A binder for this site on an Hpt domain-containing protein from Bacteroidota has to suit two kinds of chemistry at once. The surface is mostly helical, and its oily side chains, which favour burial, lie among charged and polar groups that need either water or a well-placed partner. Here an antibody Fv is fitted to it through successive substitutions. All the structures and changes in binding that follow come from computation, not measurement.

Target sequence: MKGIPDFSYLNEVSGGDYSIMLEFIQIFKEQLPEFVQQLNEAIENKNYQAVAAIAHKAKSTVSIFGMHEWATLLKQVQLDINQGIIPDNLKQMVVDFEKDGFEIIEEAIKYAEKNK

Starting design: VH: QVQLVQSGAEVKKPGSSVKVSCKASGGIFSLDGISWVRQAPGQGLEWMGWILPIFDYTNYAQKFQGRVIITADESSNTAYMELNSLKSEDTAVYYCAKRRFRRLSSGGYRYYHVLDIWGQGTMVTVSS VL: DIVLTQTPLSLPVSLGDQASISCRSSQSLVDANGNNQLHWYLQKPGQSPKLLIYKASNRFSGVPDRFSGSGSGTDFTLKISRVEAEDLGVYFCSQWVNYDYITFGAGTKLELK

A model of the two together, with the target as the first chain:
Amino acid sequence: MKGIPDFSYLNEVSGGDYSIMLEFIQIFKEQLPEFVQQLNEAIENKNYQAVAAIAHKAKSTVSIFGMHEWATLLKQVQLDINQGIIPDNLKQMVVDFEKDGFEIIEEAIKYAEKNK
Amino acid sequence: QVQLVQSGAEVKKPGSSVKVSCKASGGIFSLDGISWVRQAPGQGLEWMGWILPIFDYTNYAQKFQGRVIITADESSNTAYMELNSLKSEDTAVYYCAKRRFRRLSSGGYRYYHVLDIWGQGTMVTVSS
Amino acid sequence: DIVLTQTPLSLPVSLGDQASISCRSSQSLVDANGNNQLHWYLQKPGQSPKLLIYKASNRFSGVPDRFSGSGSGTDFTLKISRVEAEDLGVYFCSQWVNYDYITFGAGTKLELK
Repeated sequence: MKGIPDFSYLNEVSGGDYSIMLEFIQIFKEQLPEFVQQLNEAIENKNYQAVAAIAHKAKSTVSIFGMHEWATLLKQVQLDINQGIIPDNLKQMVVDFEKDGFEIIEEAIKYAEKNK
Repeated sequence: QVQLVQSGAEVKKPGSSVKVSCKASGGIFSLDGISWVRQAPGQGLEWMGWILPIFDYTNYAQKFQGRVIITADESSNTAYMELNSLKSEDTAVYYCAKRRFRRLSSGGYRYYHVLDIWGQGTMVTVSS
Repeated sequence: DIVLTQTPLSLPVSLGDQASISCRSSQSLVDANGNNQLHWYLQKPGQSPKLLIYKASNRFSGVPDRFSGSGSGTDFTLKISRVEAEDLGVYFCSQWVNYDYITFGAGTKLELK
């Protein structure tokens, strides 16, 4: 499923308007490095409640862009931490999240340009 | 219809903080862009910042950066503006305002980049 | 920041006069869709601002046709063909070309001579 972007929700919430799509894409482009920085700081400090809170916020954003596997993973991170379970490989998760996030941003820009 | 209803007038001392609420009815709150605009007596309109609740995205005018906090509570459809370290110069009417989107016959929405829905204003007086 | 300069700041009129208000922007107000994101508001005494003209030239619902807006890019004009008592107040131009901030002109007070 990672190979086919799903922008149906982005299209719905933007009303198909190119200017609004660019607004939402640019917001995600700003938020992604902030999520990455905040997650890395929280993991380094072993502040797992902060990790859960950031994962919750990130889940909402990635859902708009159809990143369904990431939305599921981020929800599971939140649920595990709330049950006292520390997920394995949180640092690697953040690396993968950043990579996949920038790839989706590039695809979303292409999608918005086609609907111009 | 779409309405914005603000909390009542406040009198504050210098150095304190104020938090003004703005409850939205109608529309889709998570997609609303809620701006805060103030007006000192006899003066013009001053944009303070905005929030887009679906992203919890905020941006503030440079003048207010560091003193203003804009938040949203999606469960109550309410936006808040908190202004810290109040001075007498902060005496003003504080408005919330939002863009309107229009449902298209095709089933989507069209947004207008304009503040066409305004709250009634909240007078905040800062005096010793 | 995009600066909007309104002229005049005060415009004394008699009822029935034509009125003209200028708004000049420090940068182009054309957005990614090709629209001029310049808007006009009227604030009557004791009231919230109300939208009058959007995207330079479109009258908002319920606005009389004696109001017209024109201009593009950086230079914009609001005209009132015949001023009525209900038109008195302060007129603001505003821009929202970039999604993440809004600015206002200083306002033009339309008042009786």

Residues are numbered sequentially along each chain. Antibody residues are marked heavy or light, and all others belong to the target. Each trial is compared with the parent sequence, the best design up to that point.

At the outset, heavy Phe55 in CDR-H2 lies against Phe24, Ile27, Gln31, Thr61, Ile64 and Phe65, and its backbone hydrogen-bonds to Gln31. Heavy Arg99 in CDR-H3 forms a salt bridge with Glu23, while light Tyr99 in CDR-L3 reaches Glu23, Gln26, Ile27 and Glu30.

What's the verdict on the first trial, heavy D32M with heavy H113R?

Prediction: Favourable, with improved binding. In CDR-H3, heavy His113 rests on Ile20 and hydrogen-bonds to Glu23. Arginine gives up the Ile20 contact but makes a salt bridge with Glu23, and its dependable positive charge plausibly suits that carboxylate better than a mostly neutral histidine does. Heavy position 32, in CDR-H1, has no lasting target contact in either form, though a contribution from it cannot be excluded. Both substitutions enter the parent sequence.

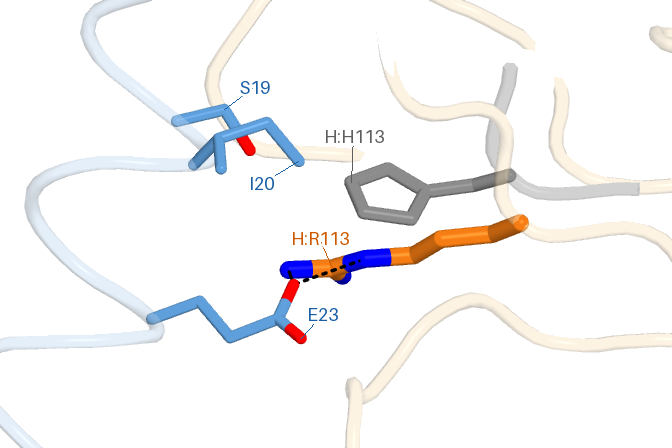
Heavy H113R beside Ser19, Ile20 and Glu23, with the old side chain in gray, the new one in orange and target residues in blue. Each close-up shows one of several predicted models, with close polar atoms joined by dashes; some don't hold up in repeat predictions, and the text doesn't count them.

Would a variant with heavy I54L and light Y101T be preferred over the parent sequence?

Prediction: Yes, it binds better. Heavy position 54, in CDR-H2, sits against Ile64 as either isoleucine or leucine, and light position 101, in CDR-L3, makes no persistent contact before or after. Leucine's different branching may fit the oily surface more comfortably, but the contacts do not explain the gain. Both substitutions are kept.

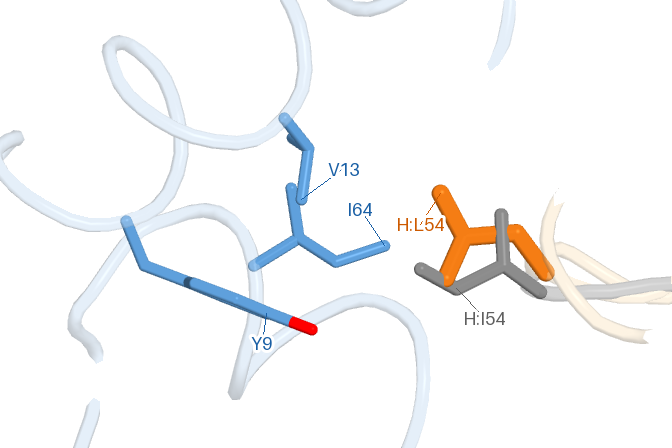
Heavy I54L with Tyr9, Val13 and Ile64.

If we introduce heavy Y111S and light D31Q, does binding go down?

Prediction: No, it holds about steady. Heavy Tyr111 in CDR-H3 covers Ile20 and Phe24, whereas the small serine only grazes Ile20. Light position 31, in CDR-L1, brushes Ser19 either way. Elsewhere, light Asn33 loses its hold on Asp17 and Ser19, and heavy Leu31 gains contact with Val13. That gain may offset the losses, or the lost contacts may be worth little. The parent sequence stays.

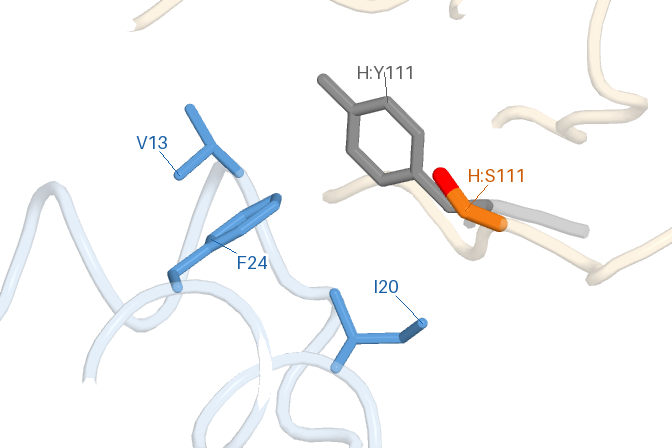
Heavy Y111S with Val13, Ile20 and Phe24.

How does a trial of heavy L54N with heavy R99Y turn out?

Prediction: Very unfavourably, with far weaker binding. In the parent sequence, heavy Leu54 meets Ile64 and heavy Arg99 pairs with Glu23. The variant cannot be placed on the target with any confidence, so its contacts are unknown. A polar amide facing an oily patch could be costly, as could removing a carboxylate's positive partner, and this trial cannot separate the two. Neither substitution is kept.

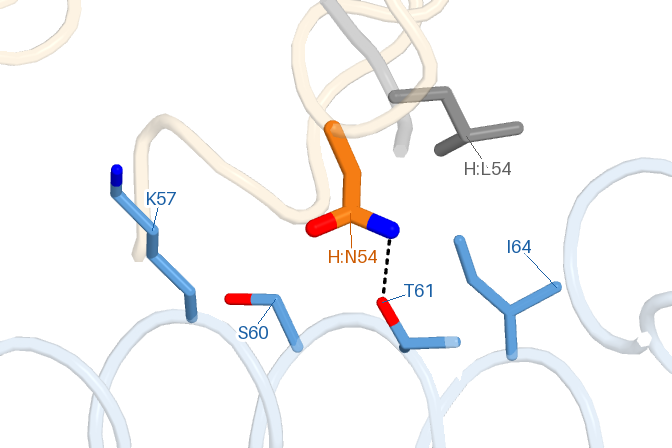
Heavy L54N with Lys57, Ser60, Thr61 and Ile64.

Would heavy D56S with heavy R110N engage the target better than the parent sequence?

Prediction: No, neither design has a clear edge. Heavy Asp56 in CDR-H2 lies against Lys57 and hydrogen-bonds to it through the backbone, while serine merely skims Lys57 and Gln31. Heavy Arg110 in CDR-H3 has only glancing contact with Gly15 and Asp17, and asparagine has none that lasts. Both charges seem dispensable here, perhaps because water can satisfy the nearby target groups. The parent sequence is unchanged.

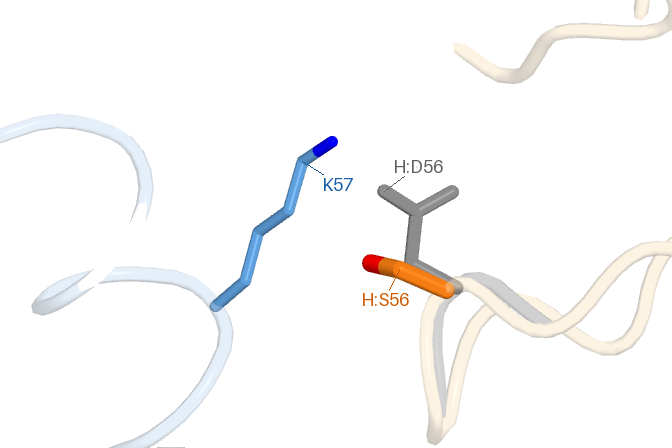
Heavy D56S with Lys57.

Does binding fall with heavy P53L and light N35D?

Prediction: No, it rises. Neither position, in CDR-H2 and CDR-L1 respectively, holds a steady target contact before or after. The differences appear elsewhere: heavy Tyr109 settles against Glu12, heavy Arg110 hydrogen-bonds to the backbone of Gly15, and light Ala32 meets Ser19. Light Asp100 also ceases to sit near the like-charged Glu30. An indirect adjustment of the loops is a reasonable inference, though it cannot be assigned to either substitution. Both are carried forward.

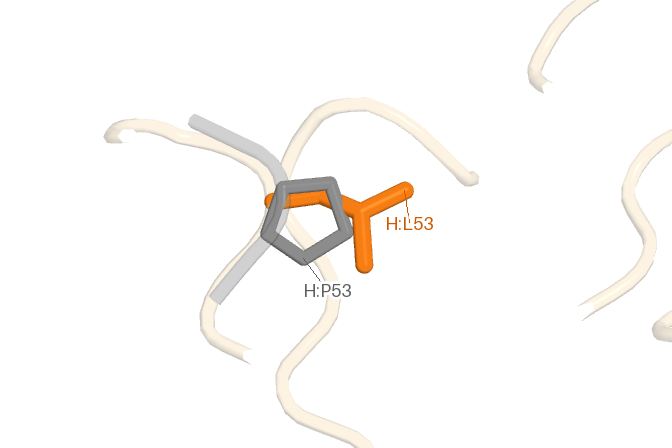
Heavy P53L, with no target residue near enough to be drawn.

What's the verdict on heavy G108N with heavy R113I?

Prediction: Unfavourable, with weaker binding. Heavy Gly108 in CDR-H3 scarcely reaches Glu12, and asparagine makes fuller contact there. At heavy position 113, isoleucine trades the Glu23 salt bridge for packing against Ile20. Heavy Tyr109 gains Val13, while heavy Arg110 loses its bond to Gly15. Read alongside the first trial, this suggests that charge pairing is worth more at heavy position 113 than covering Ile20, although replacing a flexible glycine could also strain the loop. The pair is dropped.

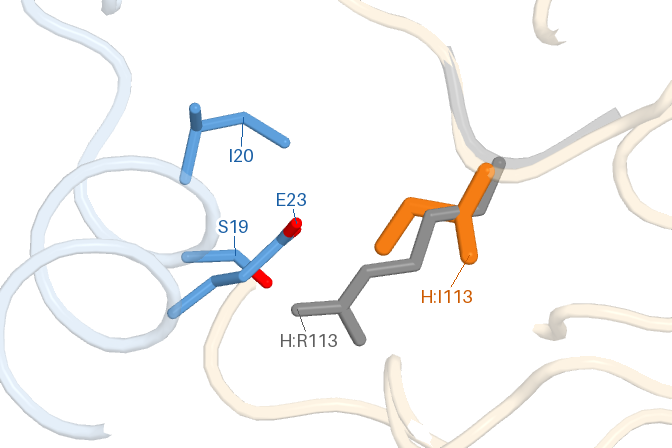
Heavy R113I with Ser19, Ile20 and Glu23.

Would the variant carrying heavy R102N and light Q37L be preferred?

Prediction: No, the two designs bind about equally. Neither heavy position 102 in CDR-H3 nor light position 37 in CDR-L1 engages the target consistently, with old or new side chains. Heavy Asp56 gains a backbone hydrogen bond to Lys57, and heavy Tyr109 loses its packing on Glu12. Unlike the arginines at Glu23, heavy Arg102 has no target partner, which may be why it can go. The parent sequence stands.

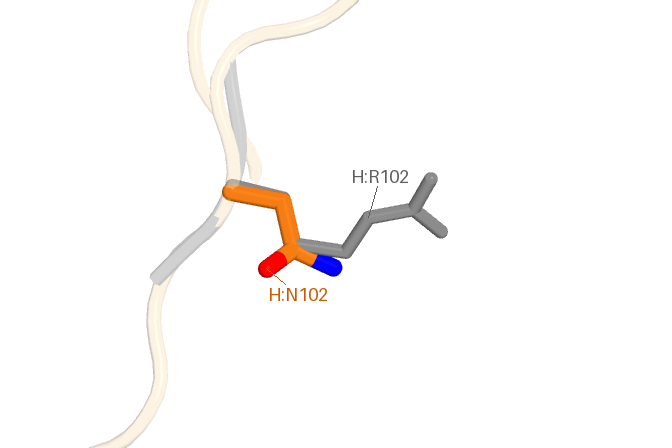
Heavy R102N, with no target residue close enough to show.

If we make heavy L31A and light N33P, does binding go down?

Prediction: Yes, it drops. Heavy Leu31 in CDR-H1 only just reaches Tyr9, and alanine makes no stable contact. Light Asn33 in CDR-L1 hydrogen-bonds to Asp17 and the Ser19 backbone. Proline, which cannot donate a hydrogen bond, keeps only the packing against Ser19. Light Ala32 also loses Ser19, and heavy Tyr109 shifts from Glu12 to Val13, while heavy Tyr57 gains a bond to Glu30.

The light Asn33 bonds also vanish in the third trial without a net predicted cost, so they may not be the whole explanation. Proline's rigid backbone or the smaller heavy side chain could matter too. Neither substitution is retained.

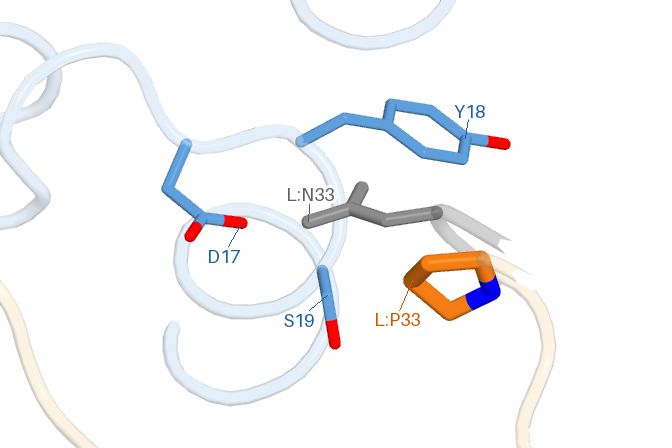
Light N33P with Asp17, Tyr18 and Ser19.

Where do heavy R103K and light Y99H leave us?

Prediction: On neutral ground, with binding essentially unchanged. Heavy position 103 in CDR-H3 stays positive and without a regular target partner. At light position 99, histidine reproduces tyrosine's packing against Glu23, Gln26 and Ile27 and its hydrogen bond to Glu30, so either polar ring seems to serve. New hydrogen bonds from heavy Tyr57 to Glu30, and from heavy Arg113 and light Asp31 to Ser19, bring no net predicted gain. We keep the parent sequence.

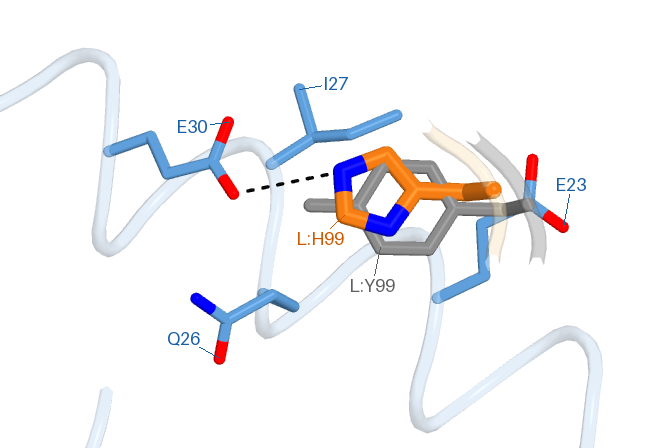
Light Y99H with Glu23, Gln26, Ile27 and Glu30.

Would heavy F55Y with heavy R110Y be preferred over the parent sequence?

Prediction: No, the parent sequence binds far better. Tyrosine at heavy position 55 retains most of phenylalanine's hydrophobic neighbours and hydrogen-bonds to the Phe24 backbone, but loses both the packing and the backbone bond with Gln31. At heavy position 110, tyrosine lies against Asp17 in place of arginine's bond to Gly15, and heavy Tyr111 picks up Val13. Burying a hydroxyl among oily residues may cost more than its new bond repays, though either substitution could be responsible. Both are set aside.

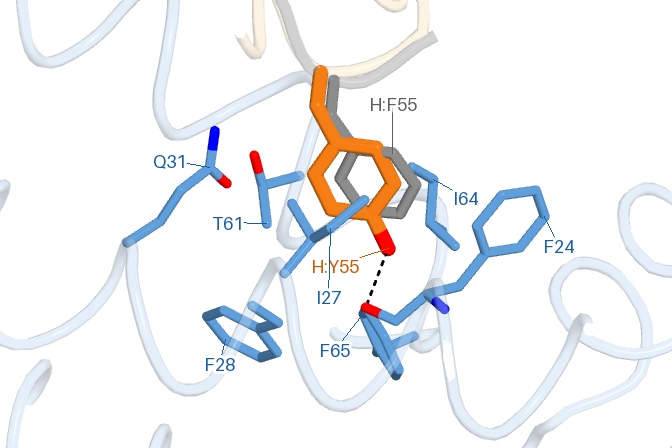
Heavy F55Y with Phe24, Ile27, Phe28, Gln31, Thr61, Ile64 and Phe65.

Does binding go down with heavy L52F and heavy Y111W?

Prediction: No, it stays about level. In CDR-H2, heavy Leu52 touches Phe24, and phenylalanine adds Ile27. Tryptophan at heavy position 111 keeps Ile20 and Phe24 while adding Ser14 and a hydrogen bond to the Val13 backbone. Heavy Tyr57 gains its Glu30 bond and heavy Tyr109 moves from Glu12 to Val13, but heavy Phe55 loses Phe65 and heavy Arg110 loses Gly15. The larger rings appear to redistribute contact without improving the fit. The parent sequence remains.

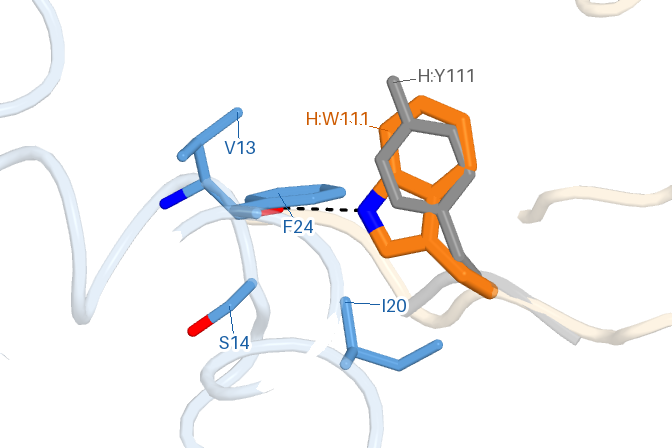
Heavy Y111W with Val13, Ser14, Ile20 and Phe24.

What's the verdict on heavy D56I with heavy Y109N?

Prediction: Neutral, with much the same binding. Isoleucine at heavy position 56 rests against Lys57 as aspartate does, again suggesting that the negative charge is optional. In CDR-H3, asparagine at heavy position 109 loses tyrosine's packing on Glu12 but keeps the backbone-to-backbone hydrogen bonds with Glu12 and Gly15, which need no particular side chain. Heavy Tyr57 adds a bond to Glu30, and heavy Arg113 one to the Ser19 backbone. Neither substitution is adopted.

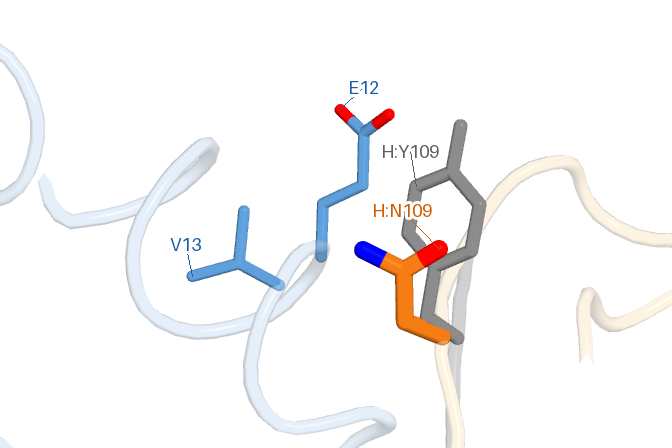
Heavy Y109N with Glu12 and Val13.

Would heavy F55Y with heavy Y109H engage the target better than the parent sequence?

Prediction: No, it binds far more weakly. Histidine at heavy position 109 preserves the backbone bonds and Glu12 packing and adds Val13, though heavy Arg110 loses its Gly15 bond. Heavy Tyr55 again bonds to the Phe24 backbone and lets go of Gln31. Two large predicted losses now share F55Y, while the Gly15 bond is also absent from the neutral tryptophan variant. The added hydroxyl is therefore the likeliest cause, although it is never tested alone. The pair is discarded.

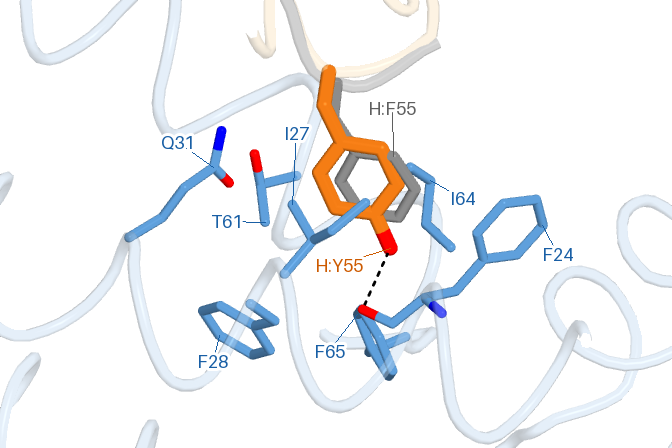
Heavy F55Y with Phe24, Ile27, Phe28, Gln31, Thr61, Ile64 and Phe65.

The best design overall comes from the sixth trial and carries heavy D32M, P53L, I54L and H113R with light N35D and Y101T. Its modelled interface is confident, and it is predicted to bind far better than the starting design.

Final design: VH: QVQLVQSGAEVKKPGSSVKVSCKASGGIFSLMGISWVRQAPGQGLEWMGWILLLFDYTNYAQKFQGRVIITADESSNTAYMELNSLKSEDTAVYYCAKRRFRRLSSGGYRYYRVLDIWGQGTMVTVSS VL: DIVLTQTPLSLPVSLGDQASISCRSSQSLVDANGDNQLHWYLQKPGQSPKLLIYKASNRFSGVPDRFSGSGSGTDFTLKISRVEAEDLGVYFCSQWVNYDTITFGAGTKLELK

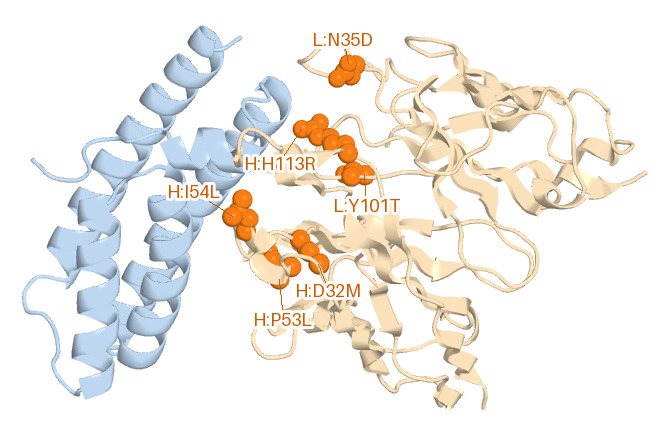
The whole final complex, with the target in pale blue, the binder in pale orange and side chains that differ from the start as orange spheres.

So what does this target want? Because the substitutions come in pairs, the answer is inferred. The predictions favour a hydrophobic core, with phenylalanine at heavy position 55 against Phe24, Ile27, Ile64 and Phe65, and leucine at heavy position 54 against Val13, Phe24 and Ile64. Beside it, they favour arginines at heavy positions 99 and 113, both paired with Glu23. Asparagine at light position 33 suits Asp17 and Ser19, and either tyrosine or histidine at light position 99 suits Glu30.

Heavy positions 56, 109 and 111 appear permissive, and extra bulk at heavy positions 52 and 111 brings no predicted benefit. The changes to avoid are those that accompany weaker predicted binding: polar groups in the hydrophobic core, especially tyrosine at heavy position 55, loss of either arginine facing Glu23, and, less certainly, proline at light position 33.